The target is a tail terminator protein from Bacillales, or possibly one domain of it.

Target sequence: MSGKEFIAYLTSLNFNVFPDANHLPDVDESQLPALFVFNTGGYSSDPDLPIQYPSFQVVVKGKSHKLNPLEMEKTEALAKKLINSLDQKTNYRIGGNTIYYSRAQQSNPIPIGLDIHDRPTFSTNFNFKLQPNVRGAI

The starting minibinder has this sequence: SILLFRKEIRTKDYLIIIAIYQNDDPVMPYPTADIGVKVRDRKTGEENANALVMPFEDFLALL

Predicted structure:
Amino acid sequence: MSGKEFIAYLTSLNFNVFPDANHLPDVDESQLPALFVFNTGGYSSDPDLPIQYPSFQVVVKGKSHKLNPLEMEKTEALAKKLINSLDQKTNYRIGGNTIYYSRAQQSNPIPIGLDIHDRPTFSTNFNFKLQPNVRGAI
Amino acid sequence: SILLFRKEIRTKDYLIIIAIYQNDDPVMPYPTADIGVKVRDRKTGEENANALVMPFEDFLALL
């Protein structure tokens, strides 16, 4: 499963997701709150079956808390909503991939703190068991 | 994982592998039966594979 496929899925769930994976650009405040997706590897692929165990980090960034002191709570709540959307989910699709199970590594978002612009930042992590969409696969 | 069954079938045009594993991976909350079929076209070398994953208890209930 690619970062683009995962971004497209999260976008289909009505999250505001930055369209490019694997970096955290200094975006304009008008684009926040937003999700930023990173490939984090995962576990080794099955040696015999078309089964893979990819992992992703999703960084959740909010608007500056100096402009609105509620932005910390709002950003954390968005990260919790994301966790709840993927934790313990079974038998669904992301792009052409069949997802047997997805789980959050943490029950609650990890606070990273504030960025250079005093914006609340949280980390979430997800593990998947899936069959990839390989052209020519049965 | 534990291999429970493997059969290789050779035809004129295809190599077919059927495999069943009991798997205890770090993602699933319970042991699974991981059931798969792989088919190789002997002329082109192209491989196609598909798998089913179910709770191991559910697999036992089918027997």
């Amino acid at each position: 499963m690619s970062g683009k496929e995962f971004i497209a899925y999260l976008t289909s769930l009505n999250f505001n997701v930055f369209p490019d994976a694997n970096h955290l650009p200094d975006v304009d405040e008008s684009q926040l709150p937003a999700l930023f997706v990173f490939n984090t590897g995962g576990y080794s692929s099955d040696p015999d079956l078309p089964i893979q165990y990819p992992s992703f980090q999703v960084v959740v960034k909010g608007k500056s808390h100096k402009l609105n002191p509620l932005e910390m709570e709002k950003t954390e709540a968005l990260a919790k909503k994301l966790i709840n959307s993927l934790d313990q989910k079974t038998n669904y699709r992301i792009g052409g991939n069949t997802i047997y199970y997805s789980r959050a590594q943490q029950s609650n978002p990890i606070p990273i703190g504030l960025d250079i612009h005093d914006r609340p930042t949280f980390s979430t992590n997800f593990n998947f068991k899936l069959q990839p969409n390989v052209r020519g696969a049965i | 994982s534990i291999l429970l069954f493997r059969k290789e079938i050779r035809t004129k045009d295809y190599l077919i592998i059927i495999a069943i594993y009991q798997n205890d991976d770090p993602v699933m909350p319970y042991p699974t039966a991981d059931i798969g079929v792989k088919v190789r076209d002997r002329k082109t070398g192209e491989e196609n594979a598909n798998a089913l994953v179910m709770p191991f208890e559910d697999f036992l209930a089918l027997l």

The site on the target combines a loop region, running from Tyr43 to Tyr53, with strands bearing Tyr100, Tyr101, Arg103, Asn127, Phe128, Lys129 and Gln131. The binder meets it with its second, third and fourth strands and the loop around its Val27. All structures and binding outcomes described here are computational predictions, not experimental measurements.

## Variant 1: position 32

With serine in place of Thr32, the computed effect on binding is positive relative to the starting design. Both side chains hydrogen-bond to target Lys129 from the third strand, but binder Val27 now also touches target Tyr101. Removing a methyl group may let the neighbouring loop settle closer. Ser32 is carried forward.

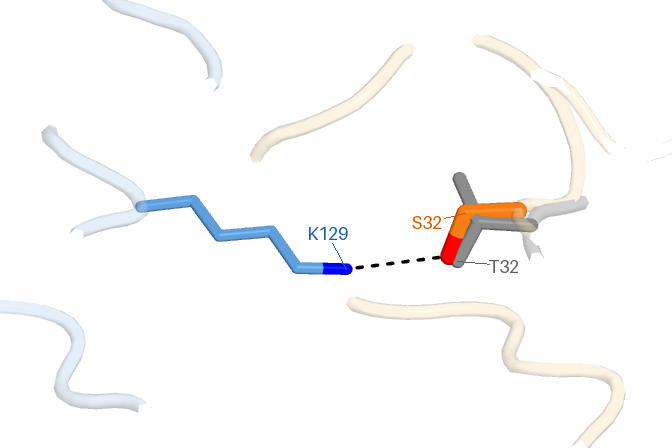
Serine (orange) in place of Thr32 (gray), with target Lys129 (blue). Dashes in these pictures mark polar contacts in a single prediction; some don't hold up in repeat predictions, and the text doesn't count them.

## Variant 2: positions 26, 46 and 53

The binder with asparagine in place of Pro26, aspartate in place of Glu46 and isoleucine in place of Val53 is expected to bind far less avidly than the best design so far. Previously, Pro26 rests against target Tyr43 and Val53 against target Tyr100 and Lys129, while Glu46 has no lasting contact. The variant cannot be placed reliably, leaving the cause unresolved.

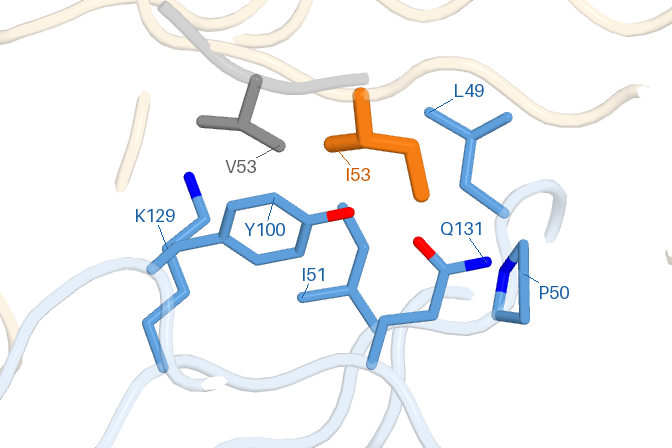
Isoleucine in place of Val53, with target Tyr100 and Lys129.

## Variant 3: position 30

Introducing phenylalanine in place of Tyr30 keeps predicted affinity about the same. This loop tyrosine only grazes target Thr90 and Tyr101, and phenylalanine still brushes the latter, suggesting that the hydroxyl contributes little. Tyr30 stays.

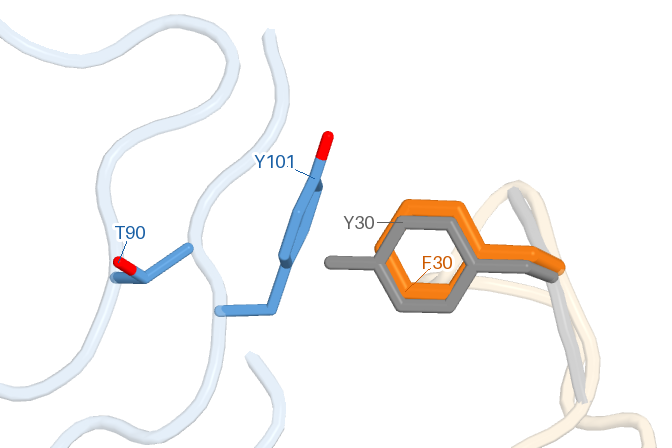
Phenylalanine in place of Tyr30, with target Thr90 and Tyr101.

## Variant 4: positions 30, 32 and 48

Compared with the best design so far, the binder carrying histidine in place of Tyr30, threonine in place of Ser32 and threonine in place of Asn48 shows a large loss of predicted affinity. No dependable complex emerges. Restoring Thr32 undoes the earlier improvement, but the contacts do not explain so large a drop, as Tyr30 and Asn48 scarcely engage the target.

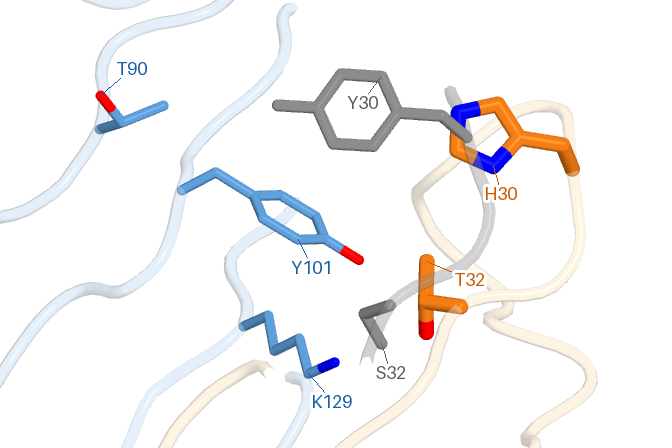
Threonine in place of Ser32 and histidine in place of Tyr30, with target Thr90, Tyr101 and Lys129.

## Variant 5: positions 34, 50 and 51

For phenylalanine in place of Asp34, lysine in place of Asn50 and valine in place of Ala51, the computed effect on binding is strongly negative. The binder shifts, losing Asp34's salt bridge to target Lys129, Asn50's hydrogen bonds to target Gln131 and Ile138, and Ala51's backbone bonds to target Tyr100 and Gln131. New hydrogen bonds to target Asp46 and Lys129 apparently cannot compensate.

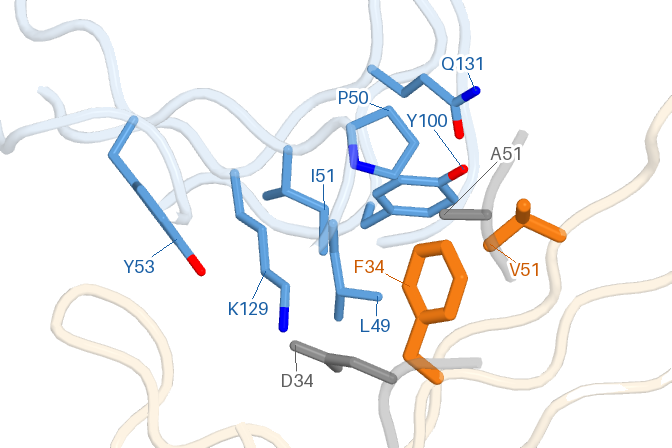
Phenylalanine in place of Asp34 and valine in place of Ala51, with target Leu49, Ile51, Tyr100 and Lys129.

## Variant 6: position 21

The binder with histidine in place of Tyr21 is predicted to bind far less avidly than the best design so far. From the second strand, tyrosine lies against target Asp48 and Leu49 and hydrogen-bonds to the aspartate. The smaller, more polar histidine probably cannot do both jobs, although its placement is uncertain.

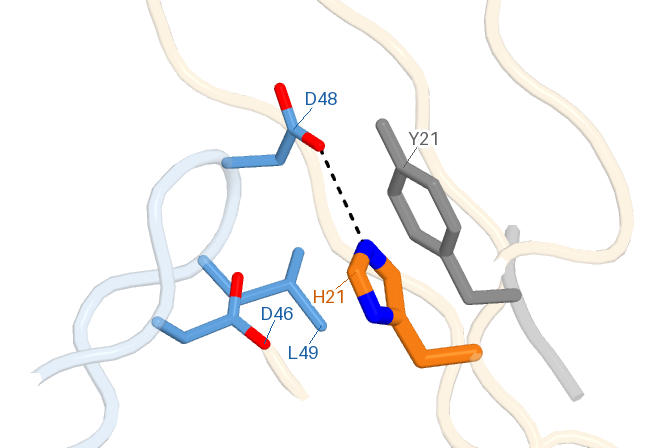
Histidine in place of Tyr21, with target Asp46, Asp48 and Leu49.

## Variant 7: position 34

Introducing phenylalanine in place of Asp34 on its own sharply lowers predicted affinity. The third-strand aspartate touches target Ile51 and pairs with target Lys129, despite the like charge of target Asp46 nearby. No reliable bound arrangement is found with phenylalanine, whose rigid ring may be too bulky here.

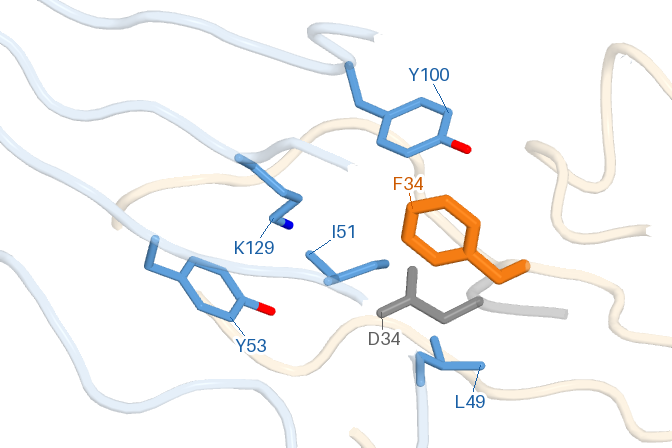
Phenylalanine in place of Asp34, with target Leu49, Ile51 and Lys129.

## Variant 8: positions 34, 46 and 51

Against the best design so far, the binder carrying serine in place of Asp34, alanine in place of Glu46 and asparagine in place of Ala51 shows a large loss of computed affinity. Serine cannot form a salt bridge, and asparagine may fit poorly where alanine meets target Pro50 and Ile51. Without a trustworthy complex, both explanations are tentative.

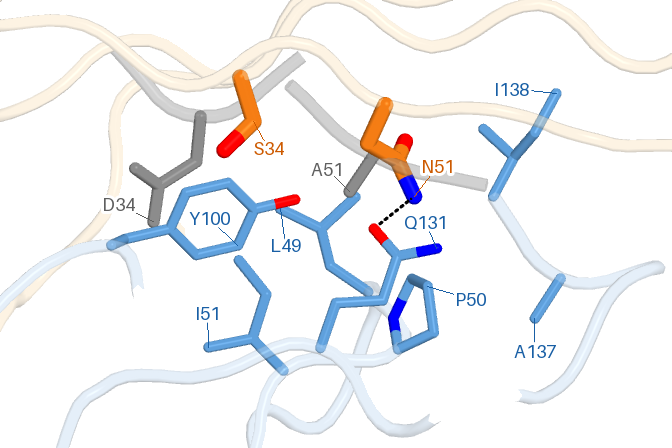
Asparagine in place of Ala51 and serine in place of Asp34, with target Pro50, Ile51, Tyr100 and Gln131.

## Variant 9: positions 21 and 27

With phenylalanine in place of Tyr21 and leucine in place of Val27, the modelled effect on binding is strongly negative. Phenylalanine lacks a hydroxyl to offer target Asp48, and leucine may crowd the pocket around valine, which includes target Tyr43, Tyr53 and Phe128. The new contacts are uncertain, and either substitution could be responsible.

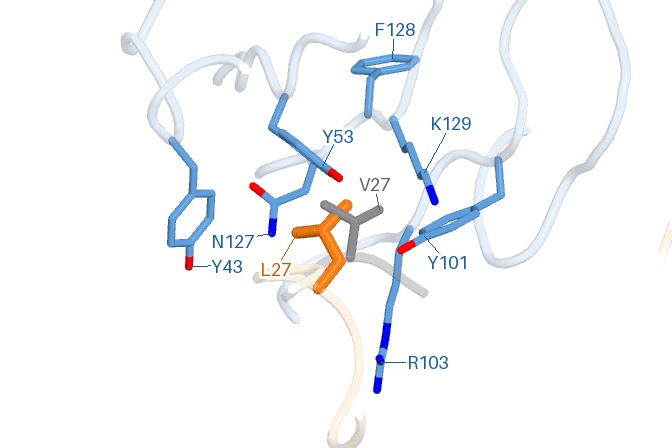
Leucine in place of Val27, with target Tyr43, Tyr53 and Phe128.

## Variant 10: positions 27, 35 and 51

The binder with alanine in place of Val27, leucine in place of Ile35 and isoleucine in place of Ala51 is expected to bind far less avidly than the best design so far. Ala27 reaches only target Tyr43 and Asn127, probably underfilling the pocket. Binder positions 27 and 51 both lose their backbone hydrogen bonds to the target, while position 35 still just skims target Leu49.

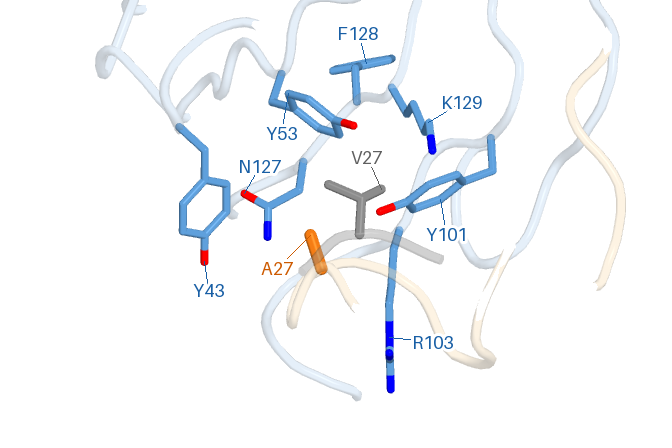
Alanine in place of Val27, with target Tyr43, Arg103 and Asn127.

## Variant 11: position 49

Introducing lysine in place of Ala49 greatly lowers predicted affinity. The fourth-strand alanine sits against target Pro50, whereas the variant finds no convincing position on the target. A long, charged side chain probably suits this small nonpolar contact poorly.

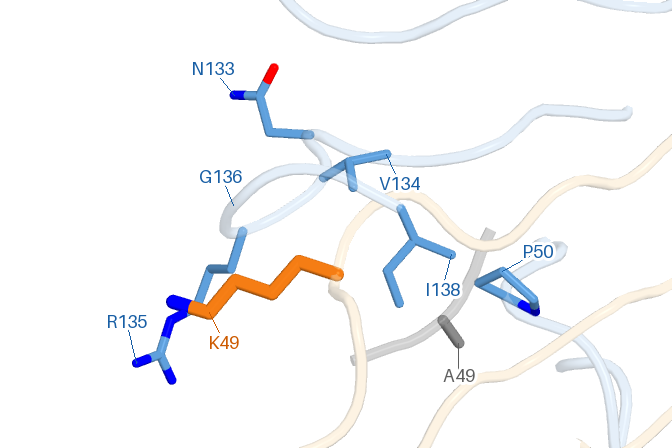
Lysine in place of Ala49, overlaid on the earlier design's pose, with target Pro50, Arg135 and Ile138.

## Variant 12: positions 2, 19 and 50

Compared with the best design so far, the binder carrying lysine in place of Ile2, valine in place of Ala19 and glutamine in place of Asn50 shows a gain in predicted affinity. On the second strand, Val19 reaches target Leu49, which alanine does not. Gln50 gives up asparagine's hydrogen bonds to target Gln131 and Ile138, and binder position 2 remains unengaged. The added hydrophobic contact is a plausible cause, though it is not tested alone. All three substitutions are carried forward with Ser32.

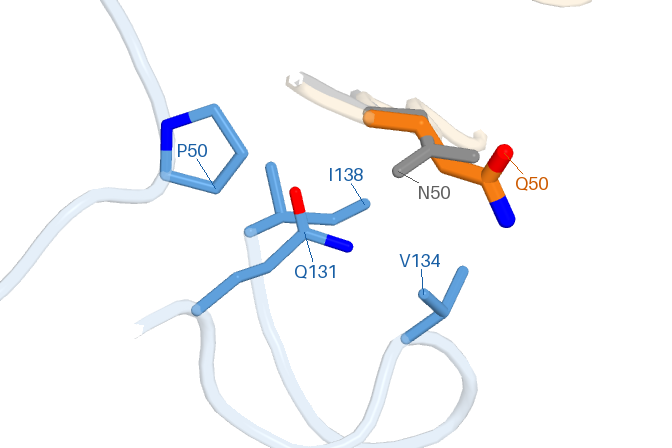
Glutamine in place of Asn50, with target Pro50, Gln131 and Ile138.

## Variant 13: positions 25, 30 and 51

For methionine in place of Asp25, serine in place of Tyr30 and aspartate in place of Ala51, the computed effect on binding is strongly negative. Methionine cannot keep the binder loop's salt bridge to target Lys129, and Asp51 would put a charge beside nonpolar target Pro50 and Ile51. Either may matter, but the modelled complex is too uncertain to tell.

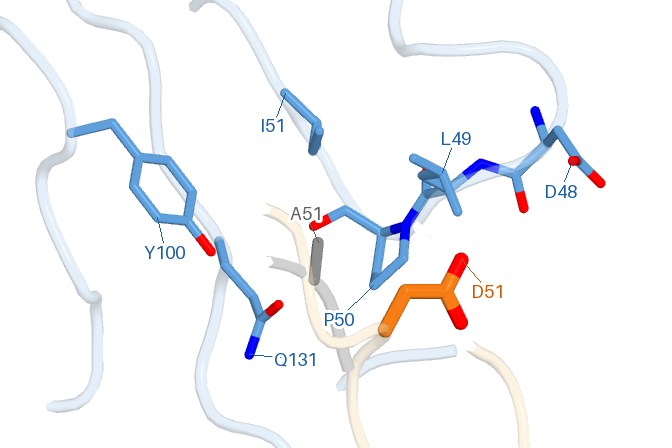
Aspartate in place of Ala51, overlaid on the earlier design's pose, with target Pro50, Ile51 and Tyr100.

## Variant 14: positions 27, 28 and 50

The binder with leucine in place of Val27, isoleucine in place of Met28 and tryptophan in place of Gln50 is predicted to bind far less avidly than the best design so far. Leu27 keeps the backbone bond to target Arg103 but loses the pocket's tyrosines, and neither it nor Ile28 reaches target Lys129. Trp50 remains peripheral, so a poorly seated loop seems the likelier cause.

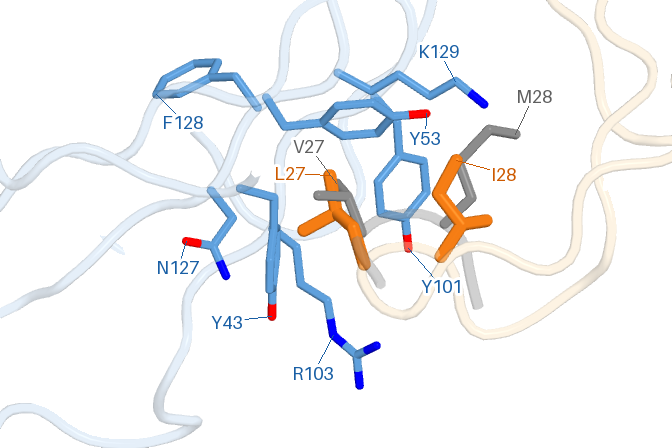
Leucine in place of Val27 and isoleucine in place of Met28, with target Tyr43, Tyr53, Tyr101 and Lys129.

## Variant 15: position 27

Introducing aspartate in place of Val27 lowers predicted affinity. Aspartate hydrogen-bonds to target Asn127 and touches target Arg103, but loses valine's aromatic contacts and backbone hydrogen bond. The pocket appears to prefer a nonpolar occupant, and new contacts elsewhere with target Asp46 and Asp48 may soften the loss.

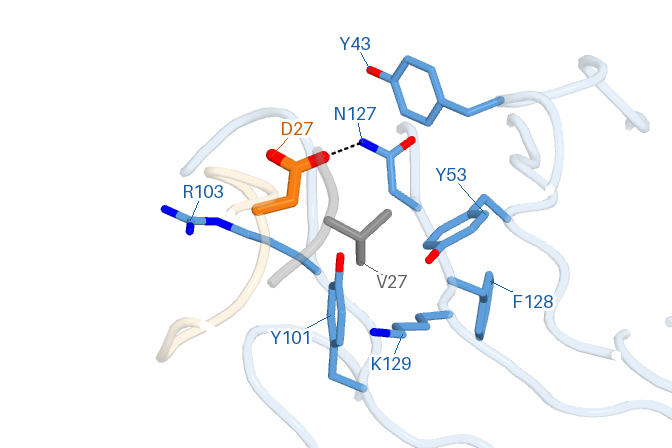
Aspartate in place of Val27, with target Tyr43, Tyr53, Arg103 and Asn127.

## Variant 16: positions 34 and 48

Relative to the best design so far, the binder carrying leucine in place of Asp34 and threonine in place of Asn48 shows a gain in computed affinity. Leu34 leans on target Leu49 and removes a like charge near target Asp46, perhaps fitting where phenylalanine cannot. This may outweigh losing the salt bridge to target Lys129 and several contacts of binder Ala51. Thr48 has no persistent target contact, but its contribution cannot be separated. Both substitutions are kept.

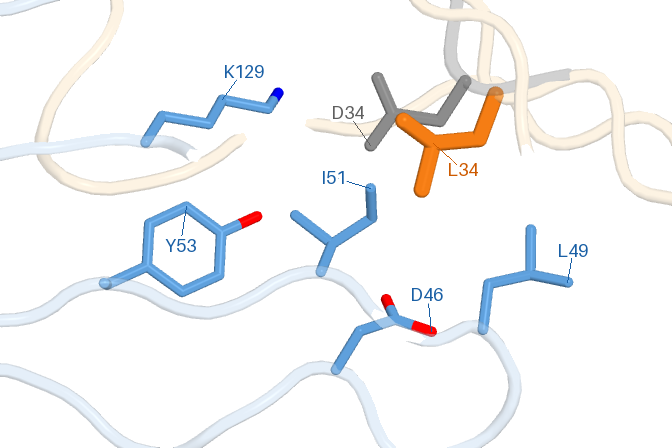
Leucine in place of Asp34, with target Asp46, Leu49 and Lys129.

## What the predictions favor

Variant 16 is the best design overall, with far better predicted binding than the start and a confidently modelled interface. It carries Lys2, Val19, Ser32, Leu34, Thr48 and Gln50.

Final sequence: SKLLFRKEIRTKDYLIIIVIYQNDDPVMPYPSALIGVKVRDRKTGEETAQALVMPFEDFLALL

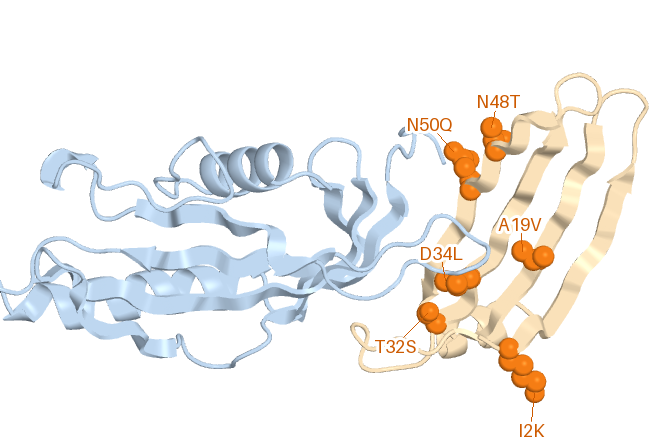
The final complex, with the target pale blue, the binder pale orange and side chains that differ from the start as orange spheres.

The predictions favor a compact hydrophobic side chain at binder position 27, where valine fills the target's aromatic pocket and bonds through its backbone to target Arg103. Flanking it, binder Pro26, Met28 and Pro29 cover target tyrosines, while acidic Asp25 and the small hydroxyl side chain of Ser32 engage target Lys129. Target Leu49 appears to suit aliphatic partners such as Val19 and Leu34, and target Asp48 takes a hydrogen bond from binder Tyr21 and a salt bridge from binder Lys38. On the binder's fourth strand, small nonpolar Ala49 and Ala51 lie against the target loop, and Val53 meets target Tyr100.

Substitutions tested alone argue against histidine at binder position 21, aspartate at 27, phenylalanine at 34 and lysine at 49. The predictions also disfavor alanine or leucine at 27 and larger residues at 51, although that evidence comes only from combined substitutions.